# A minibinder against a Xanthomonadales histidine phosphatase family protein

The starting design was a 65-residue helical minibinder that lay against its target, a histidine phosphatase family protein from Xanthomonadales, using a loop and its second and third helices. All structures and effects on binding described here were predicted by computation, and none was measured.

Target sequence: MSNSPRLTLFRHAHAESPVSGQGDHERSLSARGVEEARAAGQWLAAQAAPQSVLVSSSRRTQETWEQARWNGAPAAQTESRIYEATPGQLLDILDAQGDADVLLVGHNPGFEELVALLTSGVSGDHRGMPPGGIAVLSRPPGSAWEPACATLLEFWSP

Starting design: MSEDERKAELIDEMLREMPLEALDPDETVRYFRRLLERGYEREAERLYEDVERRYEEWRRRERNR

Predicted structure:
Amino acid sequence: MSNSPRLTLFRHAHAESPVSGQGDHERSLSARGVEEARAAGQWLAAQAAPQSVLVSSSRRTQETWEQARWNGAPAAQTESRIYEATPGQLLDILDAQGDADVLLVGHNPGFEELVALLTSGVSGDHRGMPPGGIAVLSRPPGSAWEPACATLLEFWSP
Amino acid sequence: MSEDERKAELIDEMLREMPLEALDPDETVRYFRRLLERGYEREAERLYEDVERRYEEWRRRERNR
Repeated sequence: MSNSPRLTLFRHAHAESPVSGQGDHERSLSARGVEEARAAGQWLAAQAAPQSVLVSSSRRTQETWEQARWNGAPAAQTESRIYEATPGQLLDILDAQGDADVLLVGHNPGFEELVALLTSGVSGDHRGMPPGGIAVLSRPPGSAWEPACATLLEFWSP
Repeated sequence: MSEDERKAELIDEMLREMPLEALDPDETVRYFRRLLERGYEREAERLYEDVERRYEEWRRRERNR
């Protein structure tokens, strides 16, 4: 077909440590994290745009996308299943997207494990993804996101 | 405490000592516990071993400074 589906994995930027009484889900970006997310957004705006954007429900992922999104970016959908997702849970989300170009905003260790799984076939053979880091992967059209299916096209970090 | 709870505490302690950007202590401990809750014991053990390996490498580098 006309193009290979792309998957962009965008780990949330640096977040504040939890304060007493604050749930993990409610941790906000640090000032450093805000700058990281903005830099990531500038980089993303220069890439081919995704067709859909799914963002974990946590505050830090929501804030990361709010700071990164560029003029003309696709409207984001909150996908609570990304929060603390394993690679297997992430693959389930991706299966519903078919051959669409998808951007996910989420968390380590799940994201760095998924990059390793999709490229080398072993989730433990991973390339560390720092806060605000981005991995762009591609696969042949008509297949699925599955172990060792993908080529790592870009790996960027602030 | 159980062995799993002890490992969770060790993950937290090791990651808080290291200036490691890729593995946040709070996220990693929560992920470790979630793997165990779902019956992914092999994956949880691999995660613990990965953190321990990173910690031992970091400690070795600190000794050689």

In the binder's loop, E21 and D24 formed salt bridges with target R32 and R27 respectively, while E21 and A22 made backbone hydrogen bonds to target R11. On helix 2, binder E27 reached into a cluster of target arginines and histidines, and binder R30 and R34 both paired with target E84. Binder L23, Y31 and L47 gathered around target P109. On helix 3, binder D50 and R54 met target H126, with R54 also bridging to target E112.

## Trial 1: R to Y at position 30

Changing R to Y at position 30 loosened the binder's predicted hold compared with the starting design. This helix 2 arginine had formed salt bridges with target D24 and E84 and a hydrogen bond to target Y83. Tyrosine removes the charge and adds a rigid ring that may have fitted poorly, but the variant could not be placed reliably enough to tell.

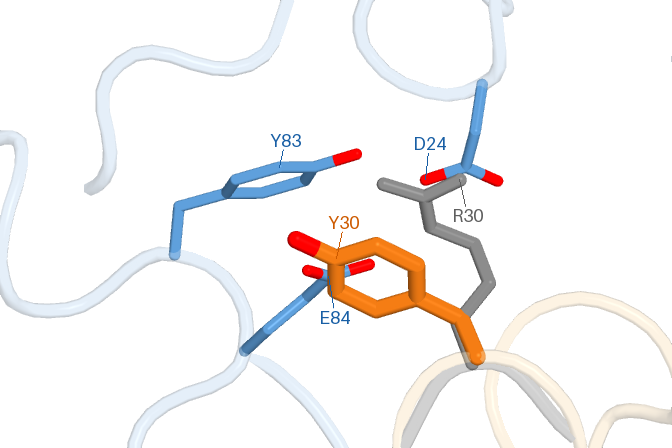
R to Y at position 30, laid onto the starting pose, with the old side chain gray, the new one orange and target D24, Y83 and E84 blue. These views use one predicted model apiece and draw its polar contacts as dashes; only those that persist from model to model count as bonds in the text.

## Trial 2: E to L at position 27

The variant with E to L at position 27 was predicted to perform far worse than the current lead, still the starting design. The glutamate had bridged to target R11 and R60 and hydrogen-bonded to target H12 and H107. Leucine can satisfy none of these polar partners, which probably explains why no dependable binding mode emerged.

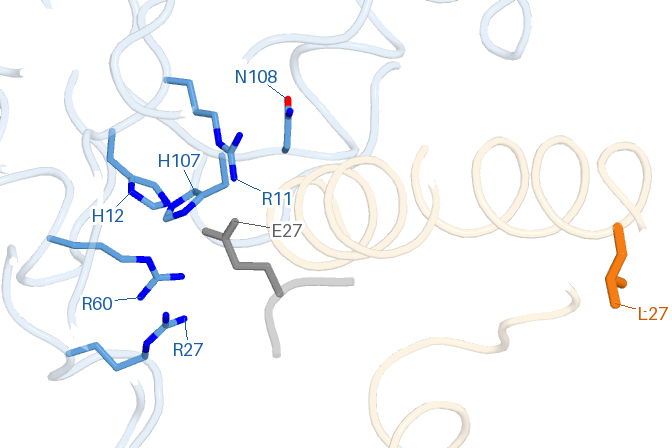
E to L at position 27, overlaid on the starting pose among target R11, H12, R27, R60, H107 and N108.

## Trial 3: R to Q at position 54

R to Q at position 54 was strongly unfavorable for predicted binding. From helix 3, the arginine had paired with target E112 and hydrogen-bonded to target H126. Glutamine can still form hydrogen bonds, but it is shorter and uncharged. The variant's placement was uncertain, suggesting that reach, charge or both mattered here.

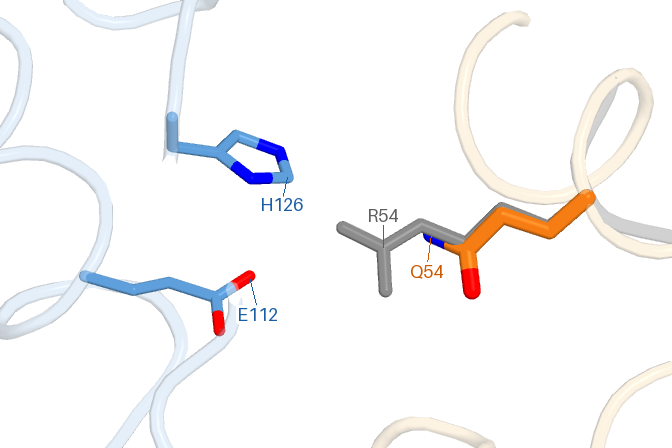
R to Q at position 54, overlaid on the starting pose beside target E112 and H126.

## Trial 4: R to K at position 38

With R to K at position 38, the binder was expected to bind much less tightly. This helix 2 arginine had only grazed target Q89, and lysine preserves its charge, yet the variant found no convincing position on the target. So slight a contact did not explain so large a loss.

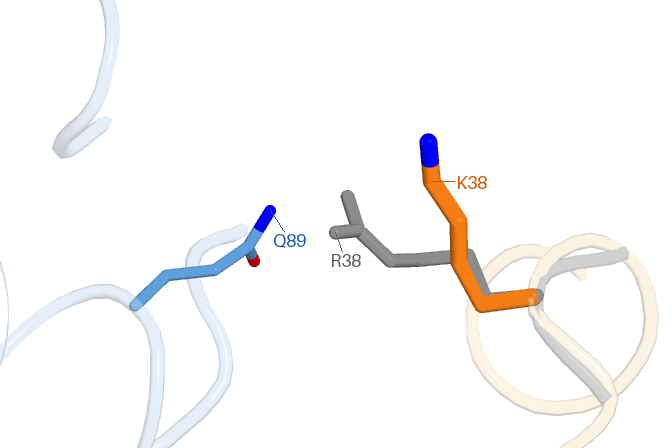
R to K at position 38, overlaid on the starting pose near target Q89.

## Trial 5: E to D at position 21

Changing E to D at position 21 made the modelled hold much looser. Besides its backbone bond to target R11, the loop glutamate had formed a salt bridge with target R32 and rested against target P131. Aspartate keeps the charge but is one carbon shorter, so it may have been unable to reach R32. The complex was too uncertain to confirm this.

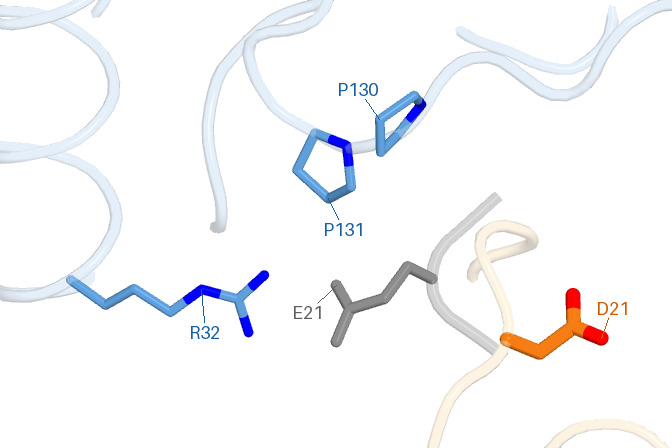
E to D at position 21, overlaid on the starting pose with target R32, P130 and P131.

## Trial 6: D to Q at position 24

The variant with D to Q at position 24 performed far worse than the current lead in the prediction. Binder D24, in the loop, had formed a salt bridge with target R27. A neutral, longer amide cannot reproduce that pairing, a plausible reason why the binder no longer settled into a clear position.

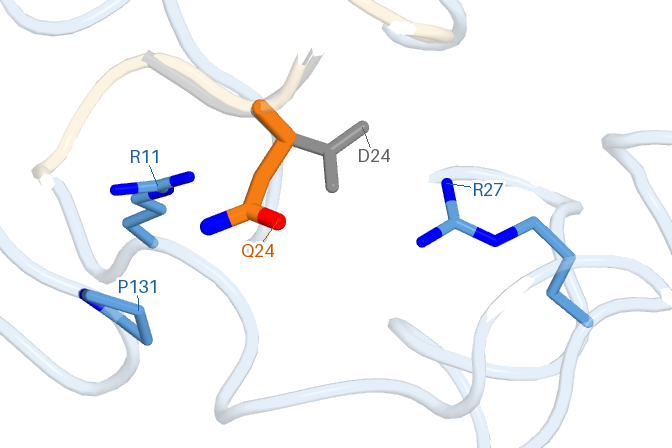
D to Q at position 24, overlaid on the starting pose with target R11, R27 and P131.

## Trial 7: D to E at position 24

D to E at position 24 was computed to be highly unfavorable for binding. Glutamate could in principle have kept the salt bridge to target R27, but no trustworthy complex resulted. Negative charge alone therefore seemed insufficient, and the extra carbon may have misplaced the carboxylate or disturbed the loop.

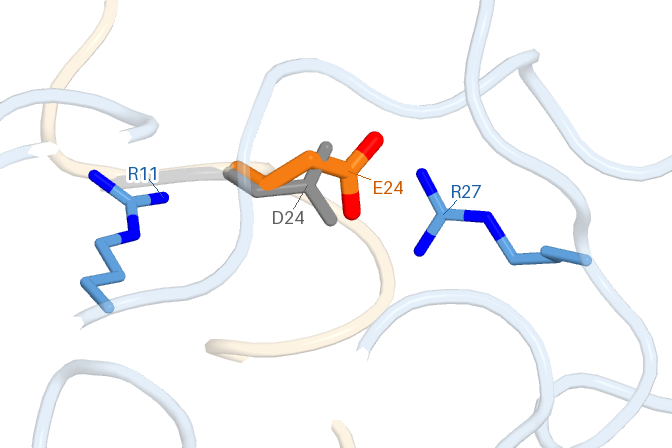
D to E at position 24, overlaid on the starting pose beside target R11 and R27.

## Trial 8: D to T at position 24

With D to T at position 24, the binder was expected to bind far less tightly. Threonine is short and polar but has no charge to offer target R27, and the binding mode was again unresolved. Together, the three substitutions suggested that this site needed both the charge and the compact shape of aspartate.

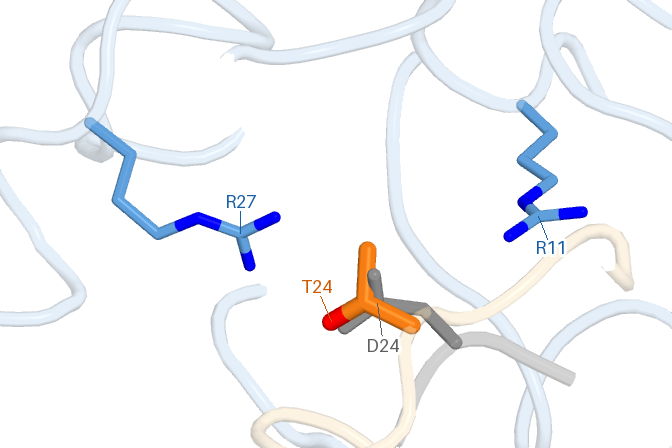
D to T at position 24, overlaid on the starting pose beside target R11 and R27.

## Trial 9: E to W at position 21

Changing E to W at position 21 greatly weakened the predicted hold. Tryptophan can stack against prolines such as target P130 and P131, but it gives up the salt bridge to target R32, and the variant could not be placed with confidence. As with aspartate, the likely problem was the absence of an acid long enough to reach R32.

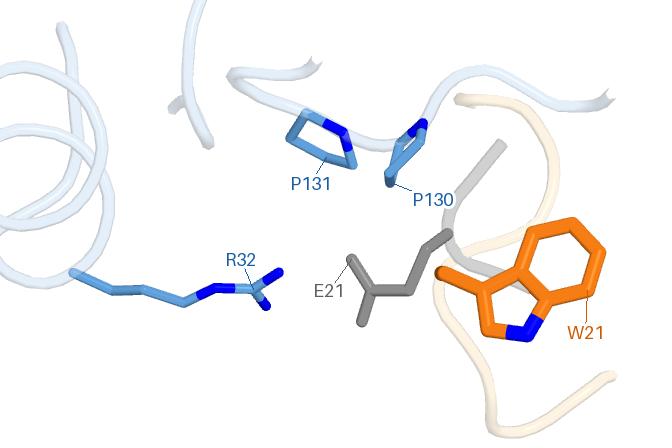
E to W at position 21, overlaid on the starting pose with target R32, P130 and P131.

## Trial 10: R to H at position 30

The variant with R to H at position 30 was predicted to perform better than the starting design and became the current lead. Histidine still lay against target D24 and E84, but exchanged both salt bridges and the bond to target Y83 for a hydrogen bond to E84. Binder Y31 also lost its contact with target G110. A ring with a hydrogen-bonding nitrogen may have suited this spot better than flexible arginine or tyrosine with its distant hydroxyl.

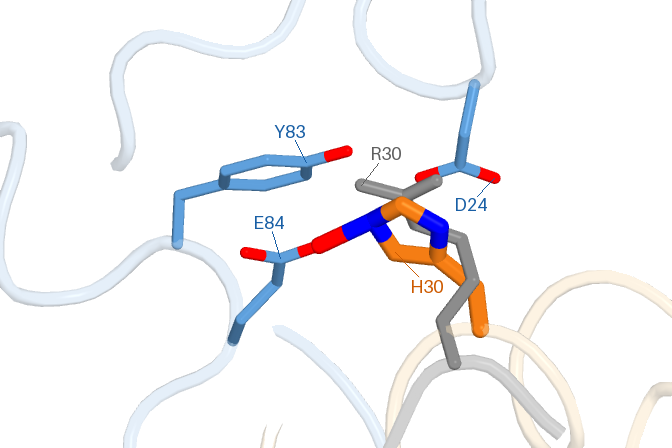
R to H at position 30, with target D24, Y83 and E84.

## Trial 11: E to H at position 21

E to H at position 21, made on the H30 design, was strongly unfavorable for modelled binding. In the current lead, the glutamate had retained its backbone bond to target R11 and its salt bridge with target R32. Histidine offers no negative charge, and its variant had no reliable placement, again pointing to a need for the R32 pairing.

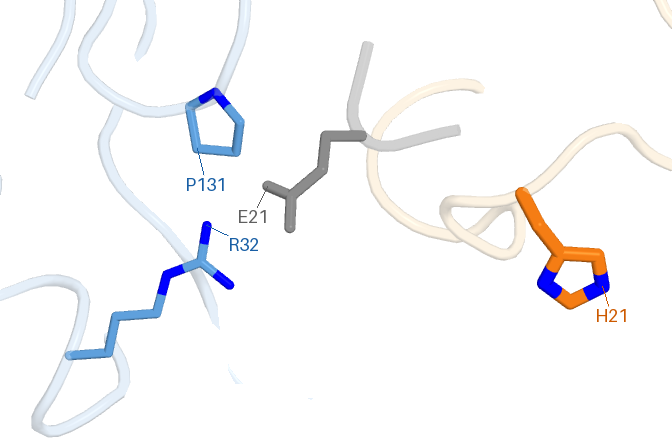
E to H at position 21, overlaid on the earlier design's pose with target R32 and P131.

## Trial 12: L to N at position 47

With L to N at position 47, the binder was expected to bind much less tightly. This helix 3 leucine had covered target P109 alongside binder L23 and Y31. A polar amide is costly to bury against proline and probably disrupted that hydrophobic patch, although the variant's own contacts were too uncertain to read.

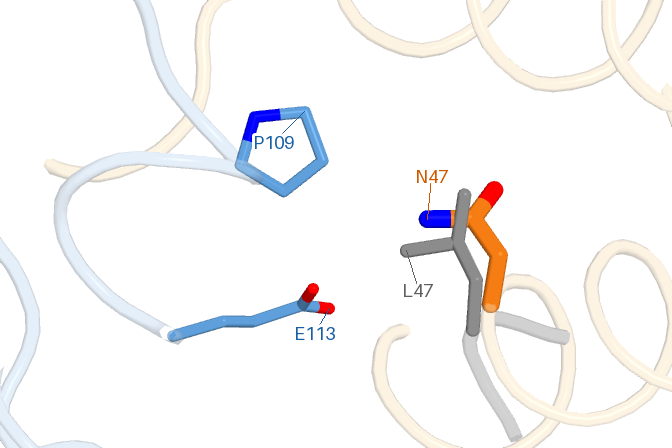
L to N at position 47, with target P109 and E113.

## Trial 13: R to S at position 34

Changing R to S at position 34 made the predicted hold much tighter, and S34 was carried forward with H30. The helix 2 arginine had pressed against target E84 and formed a salt bridge with it, whereas serine made only a hydrogen bond to the same residue. The smaller side chain may have relieved crowding around E84 while still giving it a polar partner.

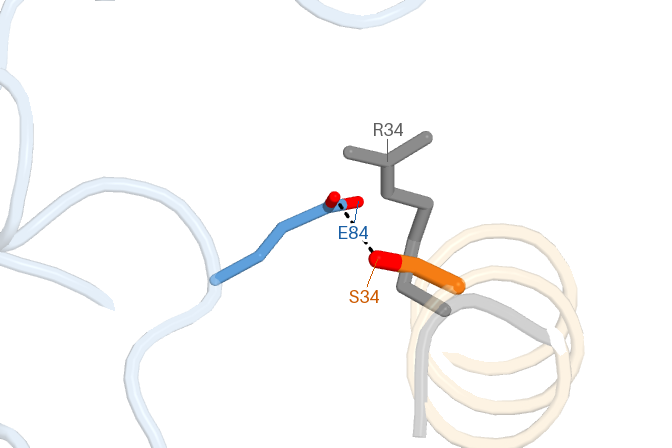
R to S at position 34, with target E84.

## Trial 14: H to W at position 30

The variant with H to W at position 30 was predicted to perform about on par with the current lead, so histidine stayed. Tryptophan kept the contact with target D24 and the hydrogen bond to target E84. It lost its packing against E84, which binder R38 picked up, and binder D50 no longer sat close to the like-charged target E112. Both rings carry an NH donor, which may explain their similar showing.

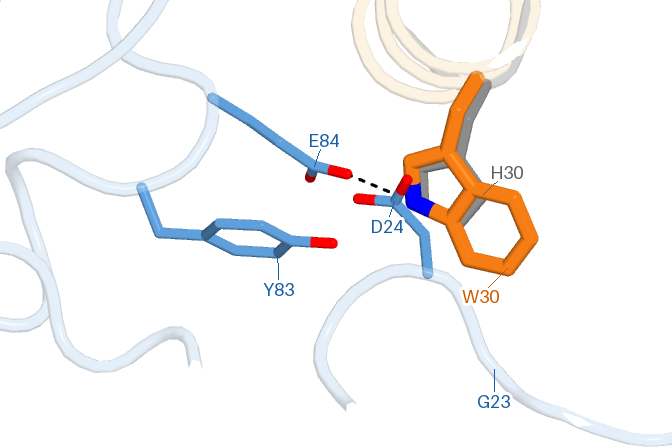
H to W at position 30, with target G23, D24, Y83 and E84.

## Trial 15: Y to L at position 40

Y to L at position 40 was favorable for predicted binding and joined H30 and S34 in the current lead. The tyrosine, in the loop between helices 2 and 3, had rested on target T86, which leucine only brushed. Elsewhere, binder E21 gained contact with target P130. Less bulk may have let the binder seat better, though the local contacts alone did not explain the gain.

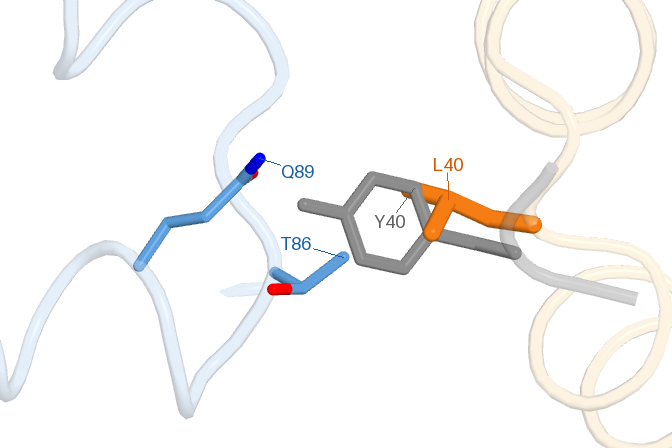
Y to L at position 40, with target T86 and Q89.

## Trial 16: H to K at position 30

With H to K at position 30, the binder was expected to bind far less tightly. Lysine lay against target D24 and E84, but lost the hydrogen bond to E84 and formed no salt bridge with either acid. Binder E21 also lost its contacts with target R11, R32 and P130, suggesting that a poor fit on helix 2 had unseated part of the loop.

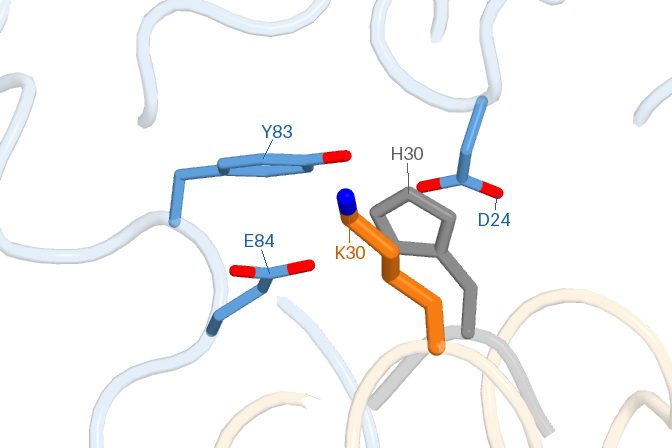
H to K at position 30, with target D24, Y83 and E84.

## Trial 17: E to Q at position 43

Changing E to Q at position 43 loosened the computed hold, and the substitution was not kept. This helix 3 glutamate had made only marginal contact with target T86, and glutamine had no consistent target partner. Binder E21 lost its contact with target P130, hinting at a shift in seating, but the cause remained unclear.

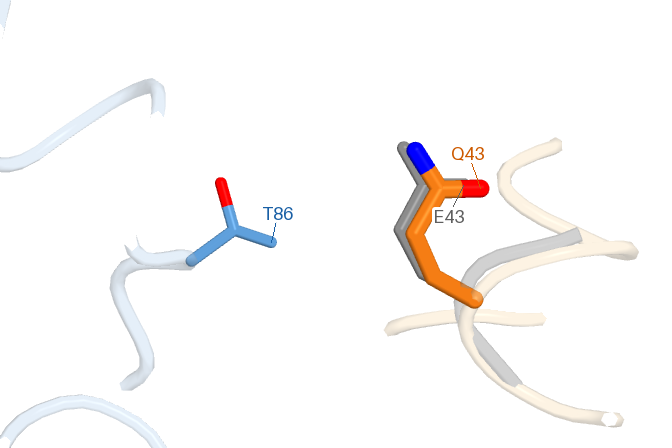
E to Q at position 43, with target T86.

## The final design and what the target wants

The best design was that of trial 15, combining R to H at position 30, R to S at position 34 and Y to L at position 40. It was predicted to bind far better than the start, and its interface was modelled with confidence.

Final design: MSEDERKAELIDEMLREMPLEALDPDETVHYFRSLLERGLEREAERLYEDVERRYEEWRRRERNR

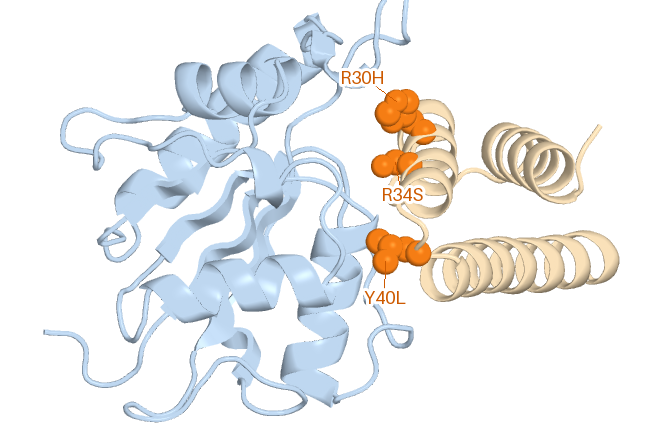
The final complex, with the target pale blue, the binder pale orange and the substituted side chains H30, S34 and L40 as orange spheres.

The predictions favored binder acids facing the target's arginines: E21 for target R32, D24 for target R27, and E27 for target R11 and R60. Length appeared to matter along with charge, since exchanging one acid for the other at position 21 or 24 was very costly. They also favored hydrophobic L47, beside binder L23 and Y31, over target P109, and a long, positive R54 against target E112 and H126. Arginine was preferred to lysine at position 38, where in the final complex it hydrogen-bonded to target Q89 and the backbone of target E84.

At the positions facing target E84, the predictions favored hydrogen-bond donors over the original salt bridges: histidine or tryptophan at 30 and a small serine at 34. Leucine was preferred to tyrosine at 40. The changes to avoid, on these predictions, were lysine or tyrosine at 30, a polar amide at 47, glutamine at 43 or 54, and neutralizing or resizing the three anchoring acids.